Fitting a nanobody to a bacterial nucleotidyltransferase domain

Let's begin with an arginine on one of the target's helices, its long, positively charged side chain lying next to a phenylalanine. It belongs to a bacterial nucleotidyltransferase domain-containing protein, and the site around it also holds a cluster of aspartates. Our binder is a nanobody of 112 residues. Every structure and binding change I describe is a computational prediction, and none is an experimental observation.

Here is the target: MEREEVIREACGVIRRHLPATEFKVFLFGSWAKHTAEPASDIDLAVLGPKALDDMLLLRLQEEIAAIPTLRRIDVVDLHRTDERFRQEVLSHGQPL

And here is the starting nanobody: EVQLVESGGGLVQAGGSLRLSCVASGITDSLRGAAWYRQPPGNERDWVATIYKDYIDYADSVKGRFTVSRDNAKNTLYLQMNSLEPEDTATYYCWDIKRAIWGQGTLVTVSS

In silico complex, binder last:
Amino acid sequence: MEREEVIREACGVIRRHLPATEFKVFLFGSWAKHTAEPASDIDLAVLGPKALDDMLLLRLQEEIAAIPTLRRIDVVDLHRTDERFRQEVLSHGQPL
Amino acid sequence: EVQLVESGGGLVQAGGSLRLSCVASGITDSLRGAAWYRQPPGNERDWVATIYKDYIDYADSVKGRFTVSRDNAKNTLYLQMNSLEPEDTATYYCWDIKRAIWGQGTLVTVSS
Repeated sequence: MEREEVIREACGVIRRHLPATEFKVFLFGSWAKHTAEPASDIDLAVLGPKALDDMLLLRLQEEIAAIPTLRRIDVVDLHRTDERFRQEVLSHGQPL
Repeated sequence: EVQLVESGGGLVQAGGSLRLSCVASGITDSLRGAAWYRQPPGNERDWVATIYKDYIDYADSVKGRFTVSRDNAKNTLYLQMNSLEPEDTATYYCWDIKRAIWGQGTLVTVSS
């Protein structure tokens, strides 16, 4: 499964739980200016009106872990990070 | 299930150094993203440092004096604290960004 296909699958999982009218999703983790290297892990961030419920976040992470790939996929709730990290993702992350 | 345990706190004179550790147990993957926070006596928790893969950042008050690092083989996060000041006195907590869990804290007291 190609990296872009895995990203699309993971975003689909997120959107089943988190409607686009209320939640933004970002691809981040590439702090170099760019690269689409196929072996890279996938880091996704979500930002909604408030922090996600703990059980919802756990369920989301479990469903993403079921995607058939050897790539590590992490989902981070930006409400659960410090402000500087959040602003870095909002400024340089790729909206999905 | 998943637990974070901080250690390495203690009493140190101003100008001294300490190295804090945060060991993650019960996880099947490495500790990828974590942060250090501290709670001075009678105050709220303040952010100290964040590490996420290659991303590292520090609060202005500790930049240049504190260094965060990670040993993936041991699932351990470190905070090297140099040039300690009395204002650094606090309980230091480890925070797992992905799992949104806190450690129990380790007390650092810096005497003048």

I number residues sequentially along each chain, without an antibody numbering scheme. That arginine is the target's R84, and it pairs with the binder's D57 and D60. The target's aspartates D41, D43 and D74 meet R32 from the binder's CDR1 loop, while CDR3 reaches the target's V76 and R80. All mutations are in the binder, and each mutant is built on and compared with the current lead, the best design so far.

We start with Y55N, and the predicted verdict is strongly detrimental. The binder's Y55, in CDR2, rests against the target's W31, F85 and E88. With asparagine there, no reliable binding pose emerges. A small polar amide probably cannot replace the broad surface that a ring offers these neighbours.

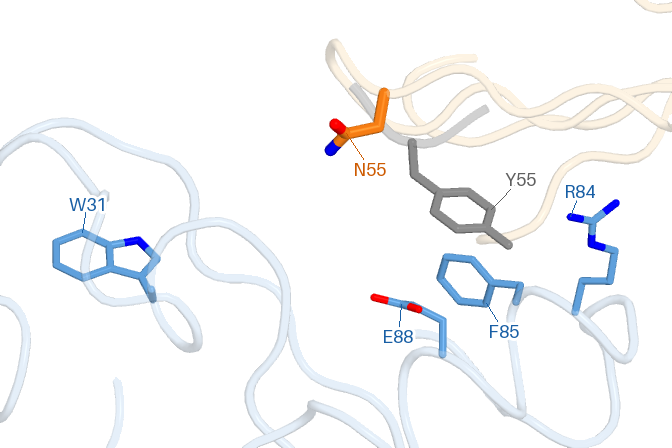
Y55N is shown near target W31, R84, F85 and E88, with the old side chain gray, the new one orange and the target's residues blue. Here and below, any dashes link polar atoms that lie close in one sampled model; the discussion ignores those that don't recur across predictions.

Carrying D29M, D57Y and Y58P, the modelled complex appears far less stable than the current lead. Binder D29 and D57 form salt bridges with target R72 and R84, and the backbone of binder Y58 hydrogen-bonds to R84. The mutant gives up both negative charges and adds a proline that constrains the backbone. Its pose is uncertain, and we cannot divide the blame.

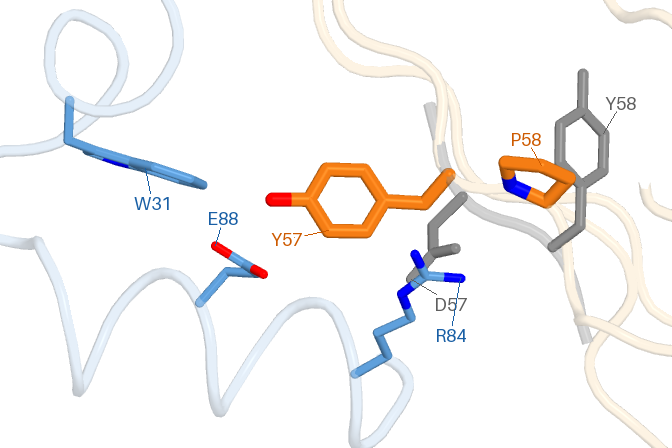
D57Y and Y58P are shown near target W31, R84 and E88.

Y55F is predicted to be affinity-neutral. Phenylalanine keeps contact with the target's F85 and E88, though it no longer reaches W31. Set beside the asparagine result, this suggests that the ring matters and the hydroxyl is dispensable.

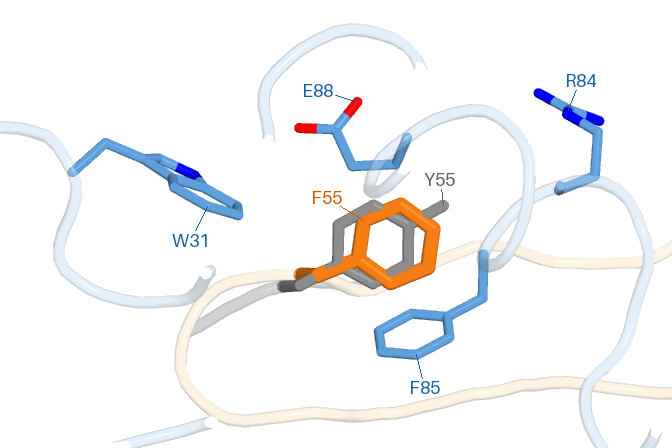
Y55F is shown near target W31, R84, F85 and E88.

Together, G33A, Y55F and D57F appear very detrimental to computed binding, and the complex has no dependable pose. Y55F is harmless alone, so suspicion falls on its companions. D57F removes a charge partner of target R84, while G33A adds a methyl group where the binder makes no steady contact and might disturb the loop. Either could be responsible.

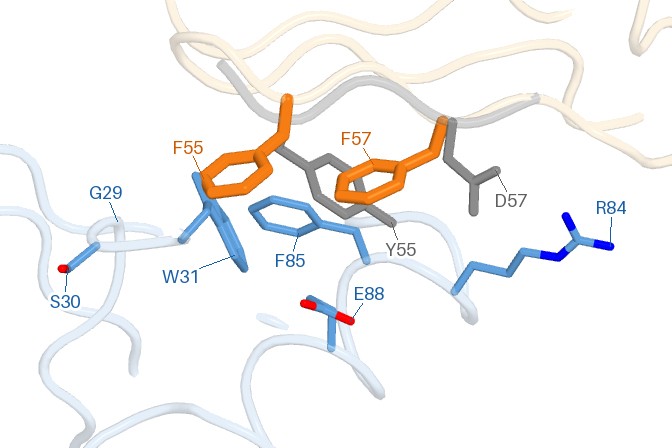
Y55F and D57F, laid onto the earlier design's pose, are shown near target W31, R84, F85 and E88.

For Y55W, the direction of predicted binding is upward. Tryptophan keeps the tyrosine's contacts with target W31, F85 and E88, and also lies against R84. Its larger ring system plausibly covers more of this patch, and an aromatic face is a natural neighbour for arginine. This mutant becomes the current lead.

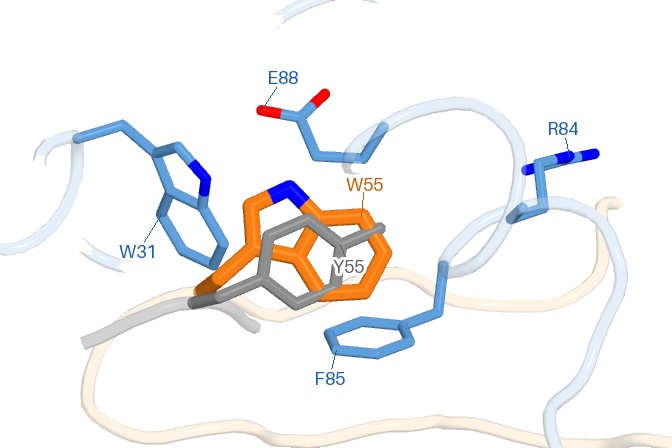
Y55W is shown near target W31, R84, F85 and E88.

Next come S30G, W55Y and K98R, and the computed verdict is detrimental. Binder G30 loses the serine's hydrogen bonds to target R72, and the tyrosine at 55 gives up the contact with R84. Binder R98, like the lysine before it, forms a salt bridge with target D74 and a backbone hydrogen bond to Q61. Undoing the tryptophan could explain the loss, though the other mutations may contribute.

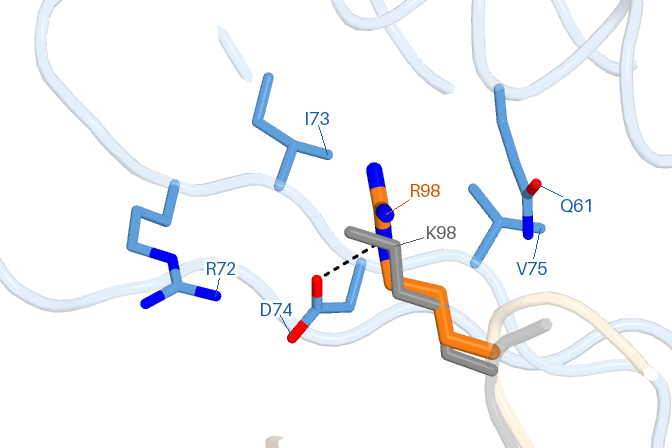
K98R is shown near target Q61, R72 and D74.

With K53Y, Y58W and I97Y, the modelled complex appears about as stable as the current lead. Binder Y53 trades a salt bridge with target D43 for a hydrogen bond, and spreads onto K33 and E37. Binder W58 keeps the backbone bond to target R84. Binder Y97 extends from target V76 to T81 and F85 and hydrogen-bonds to D82, while binder W55 slips off R84. Gains and losses may cancel, so a busier interface need not be a better one. We keep the current lead.

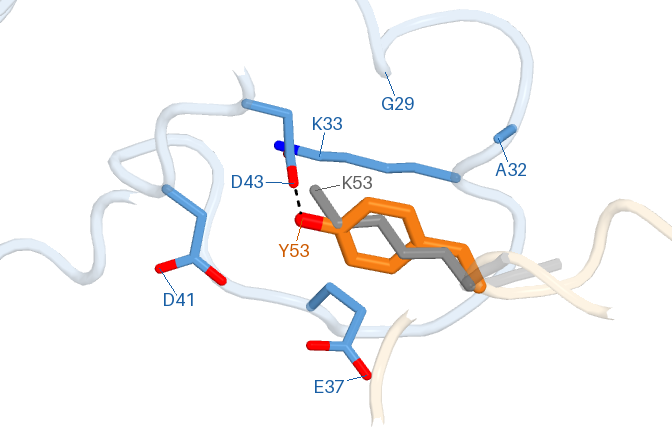
K53Y is shown near target A32, K33, E37 and D43.

The combination of D29G, Y52G and I97R is predicted to reduce affinity sharply, leaving no trustworthy pose. In the current lead, binder Y52 sits against target F28 and F85 and hydrogen-bonds to D43, and glycine can do none of that. The mutant also removes binder D29's salt bridge with target R72 and puts a charge where isoleucine touches the target's nonpolar V76. Any of these could be costly.

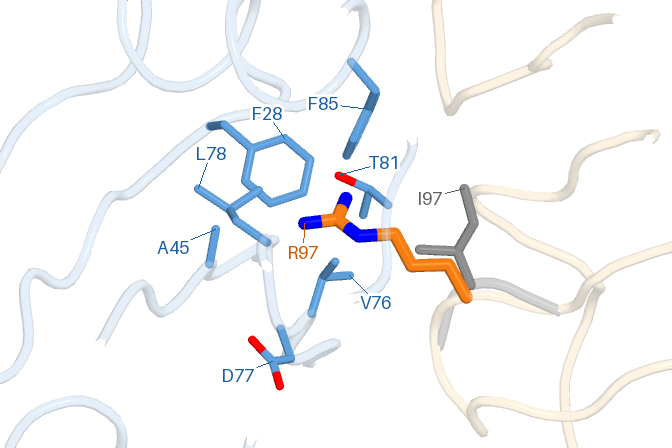
I97R, laid onto the earlier design's pose, is shown near target F28, V76, T81 and F85.

Taken together, A34M, I97M and A100V appear beneficial to predicted binding. Binder M97 exchanges the isoleucine's contact with target V76 for T81 and F85, a spot that may suit a flexible, nonpolar chain. Binder V100 touches target R80, as alanine did, and binder W55 loses touch with target W31. Neither residue at binder position 34 steadily contacts the target, so any effect there is presumably indirect. No single mutation can take the credit, and all three go forward with W55 as the current lead.

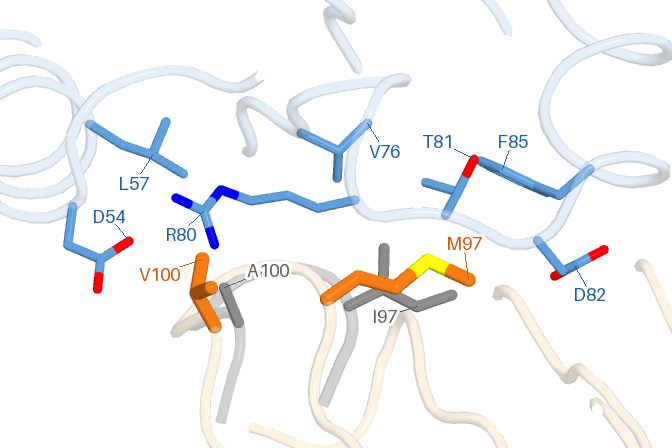
I97M and A100V are shown near target V76, R80, T81 and F85.

For Y52R, K53R and K98Y, computed binding moves steeply downward, and the pose cannot be assigned with confidence. The binder loses the ring that lies against target F28 and F85, along with the lysine that pairs with D74. K53R keeps the positive charge that faces target D43 and looks the mildest, but we cannot separate the effects.

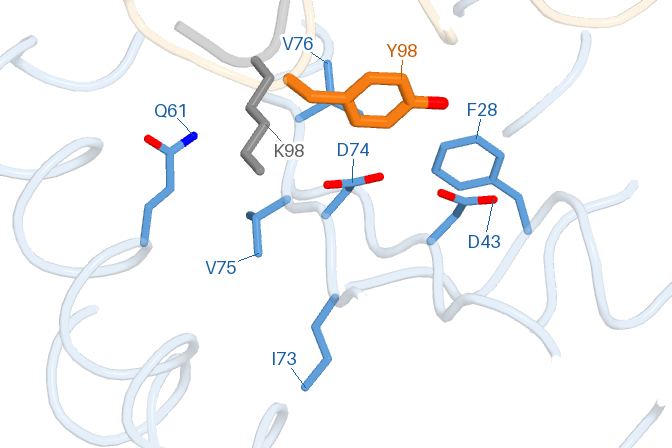
K98Y is shown near target Q61, D74 and V76.

Now take W95G, where the predicted verdict is strongly detrimental. The binder's W95, at the base of CDR3, lies against target R80, and glycine makes no steady contact. Further away, binder D29 also loses its contact with target R72. I infer that the tryptophan supplies a surface for the arginine and may also help hold the binder's loops in place.

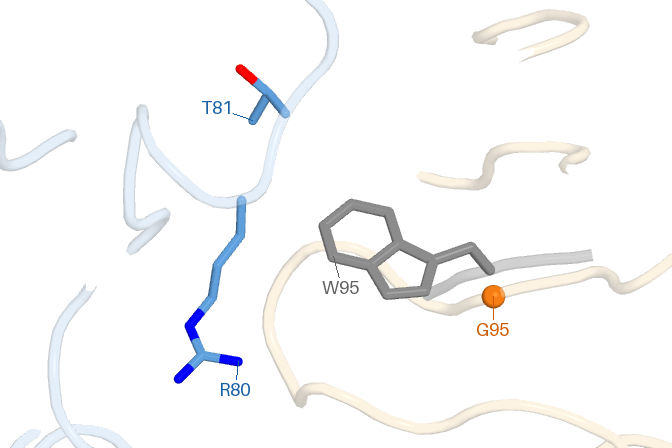
W95G is shown near target R80 and T81.

Carrying D57Y alone, the modelled complex appears far less stable than the current lead. The tyrosine touches target R84 and E88, but the salt bridge with R84 is gone, and binder W95 loses contact with target R80. A ring beside R84 suits position 55, yet position 57 seems to need the negative charge. That fits the earlier mutants with tyrosine or phenylalanine here.

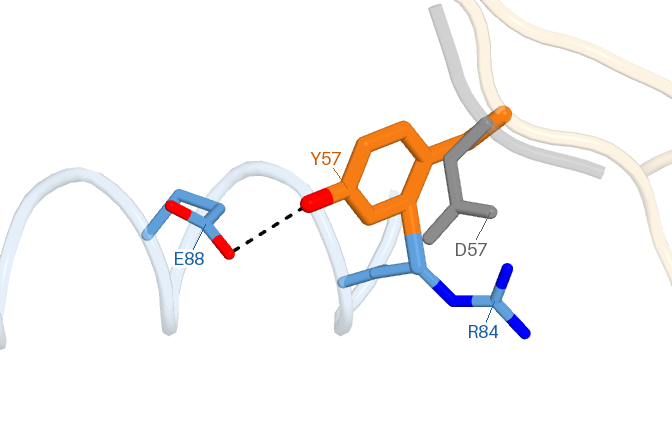
D57Y is shown near target R84 and E88.

R32L is predicted to reduce affinity greatly. The binder's R32 forms salt bridges with target D41, D43 and D74, whereas leucine merely rests against D74. Binder K53 picks up salt bridges with D41 and D74, but that does not make up the loss. Clustered carboxylates probably need the arginine's charge and its ability to donate hydrogen bonds in several directions.

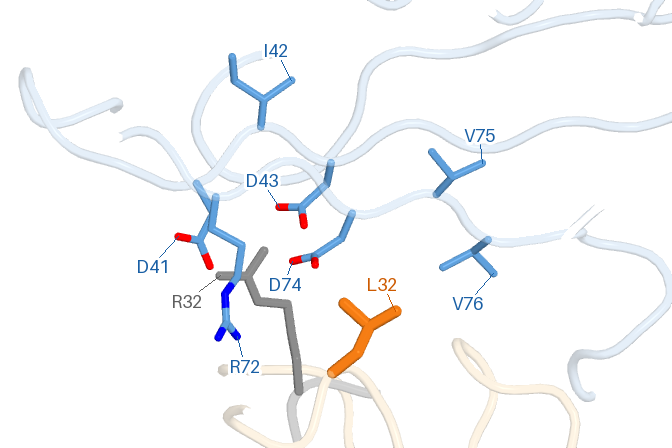
R32L is shown near target D41, D43, R72 and D74.

As a group, S30L, Y52M and Y58E appear very detrimental to modelled binding, and no convincing pose is found. Binder S30 only grazes target R72 in the current lead, and binder Y58 bonds to R84 through its backbone. Methionine at 52 lacks both the ring that meets target F28 and F85 and the hydroxyl that meets D43. That makes it a natural suspect, though the mutations are not tested apart.

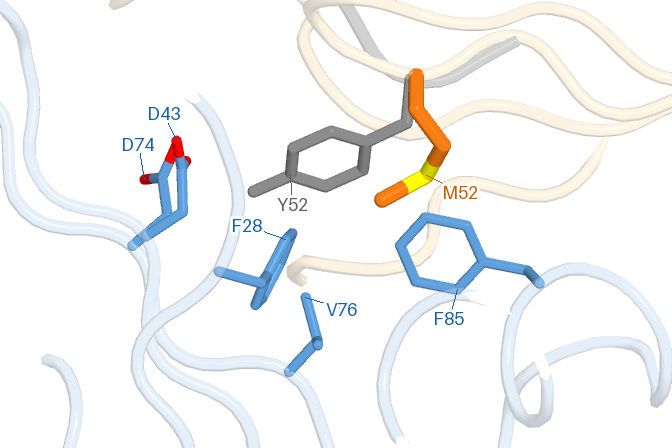
Y52M, laid onto the earlier design's pose, is shown near target F28, D43 and F85.

For S30R, the direction of predicted binding is downward. Where serine only brushes target R72, arginine gains a salt bridge with D41 but presses its positive charge against R72. Binder R32 also loses its packing against R72. Repulsion and crowding may outweigh the new pairing.

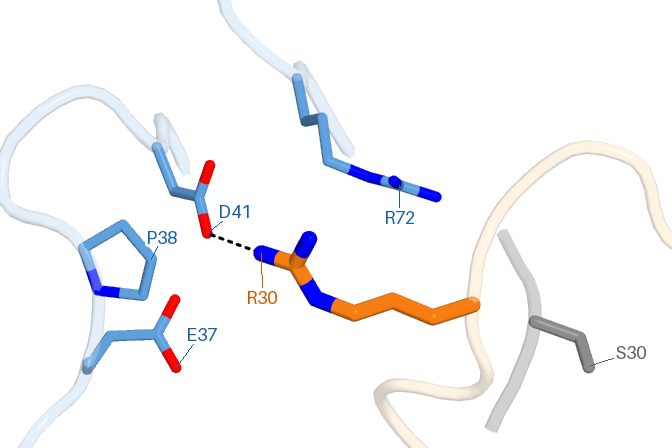
S30R is shown near target E37, D41 and R72.

With D29R, R32H and D57L, the computed verdict is strongly detrimental, and the pose is unresolved. Binder position 29 turns positive beside target R72, a shorter and mostly neutral histidine faces the aspartate cluster, and leucine cannot pair with target R84. The result agrees with the single mutations at 32 and 57, but tells us little about 29.

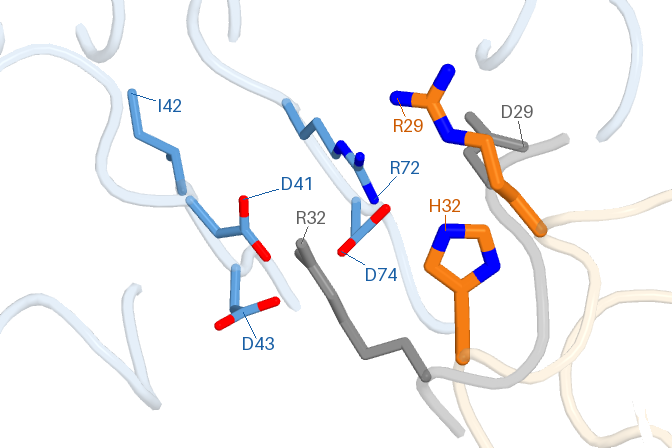
R32H and D29R are shown near target D41, D43, R72 and D74.

Carrying Y52F, the modelled complex appears less stable than the current lead. Phenylalanine still lies against target F28, D43 and F85, but the hydrogen bond to D43 disappears. Elsewhere, binder V100 gains contact with target D54, while binder R32 and W95 lose their packing against R72 and R80. The hydroxyl that is dispensable at 55 seems to matter at 52, probably because it has a carboxylate partner.

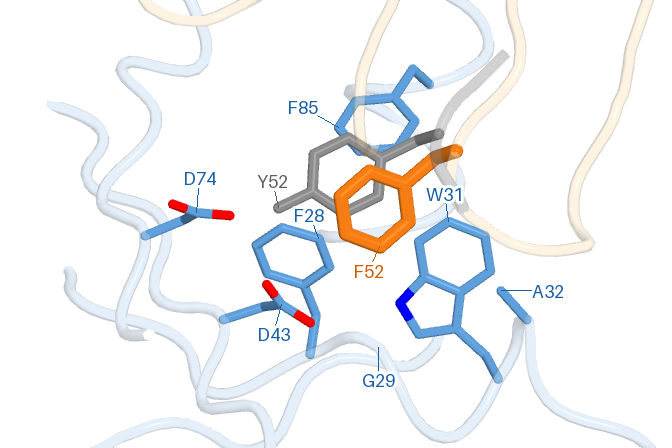
Y52F is shown near target F28, D43 and F85.

The best design overall therefore carries A34M, Y55W, I97M and A100V. It is predicted to bind far better than the starting nanobody, with a confidently modelled interface.

Here is its sequence: EVQLVESGGGLVQAGGSLRLSCVASGITDSLRGMAWYRQPPGNERDWVATIYKDWIDYADSVKGRFTVSRDNAKNTLYLQMNSLEPEDTATYYCWDMKRVIWGQGTLVTVSS

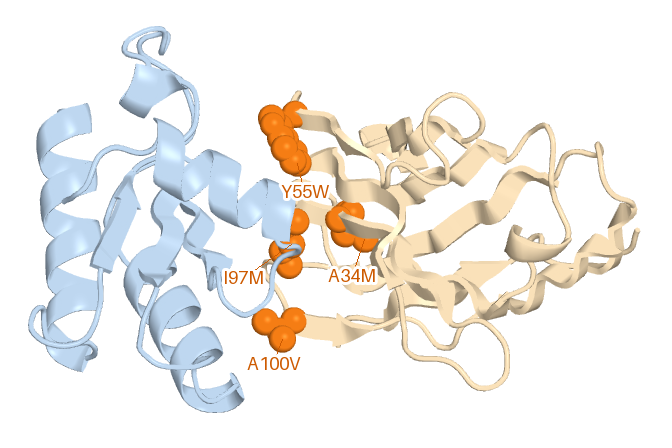
The whole final complex is shown with the target pale blue, the binder pale orange and the side chains that differ from the start as orange spheres.

So what does this target want? The predictions favor an arginine at binder position 32 for the target's D41, D43 and D74, and an aspartate at 57 for R84. The binder's K53, K98 and D60 add further charge pairs, though none is tested alone. They also favor aromatic side chains in particular places: tyrosine at 52, with its hydroxyl on target D43; a ring at 55, preferably tryptophan, against R84, F85 and E88; and tryptophan at 95 against R80. Methionine at 97, beside target T81 and F85, is favored as a package with the binder's M34 and V100.

The changes to avoid, on these predictions, are stripping the charge from 32 or 57, losing the ring at 55 or 95, removing the hydroxyl at 52, and placing an arginine at 30 beside the target's R72. Added contacts are no guarantee of better predicted binding, especially when they cost an existing salt bridge.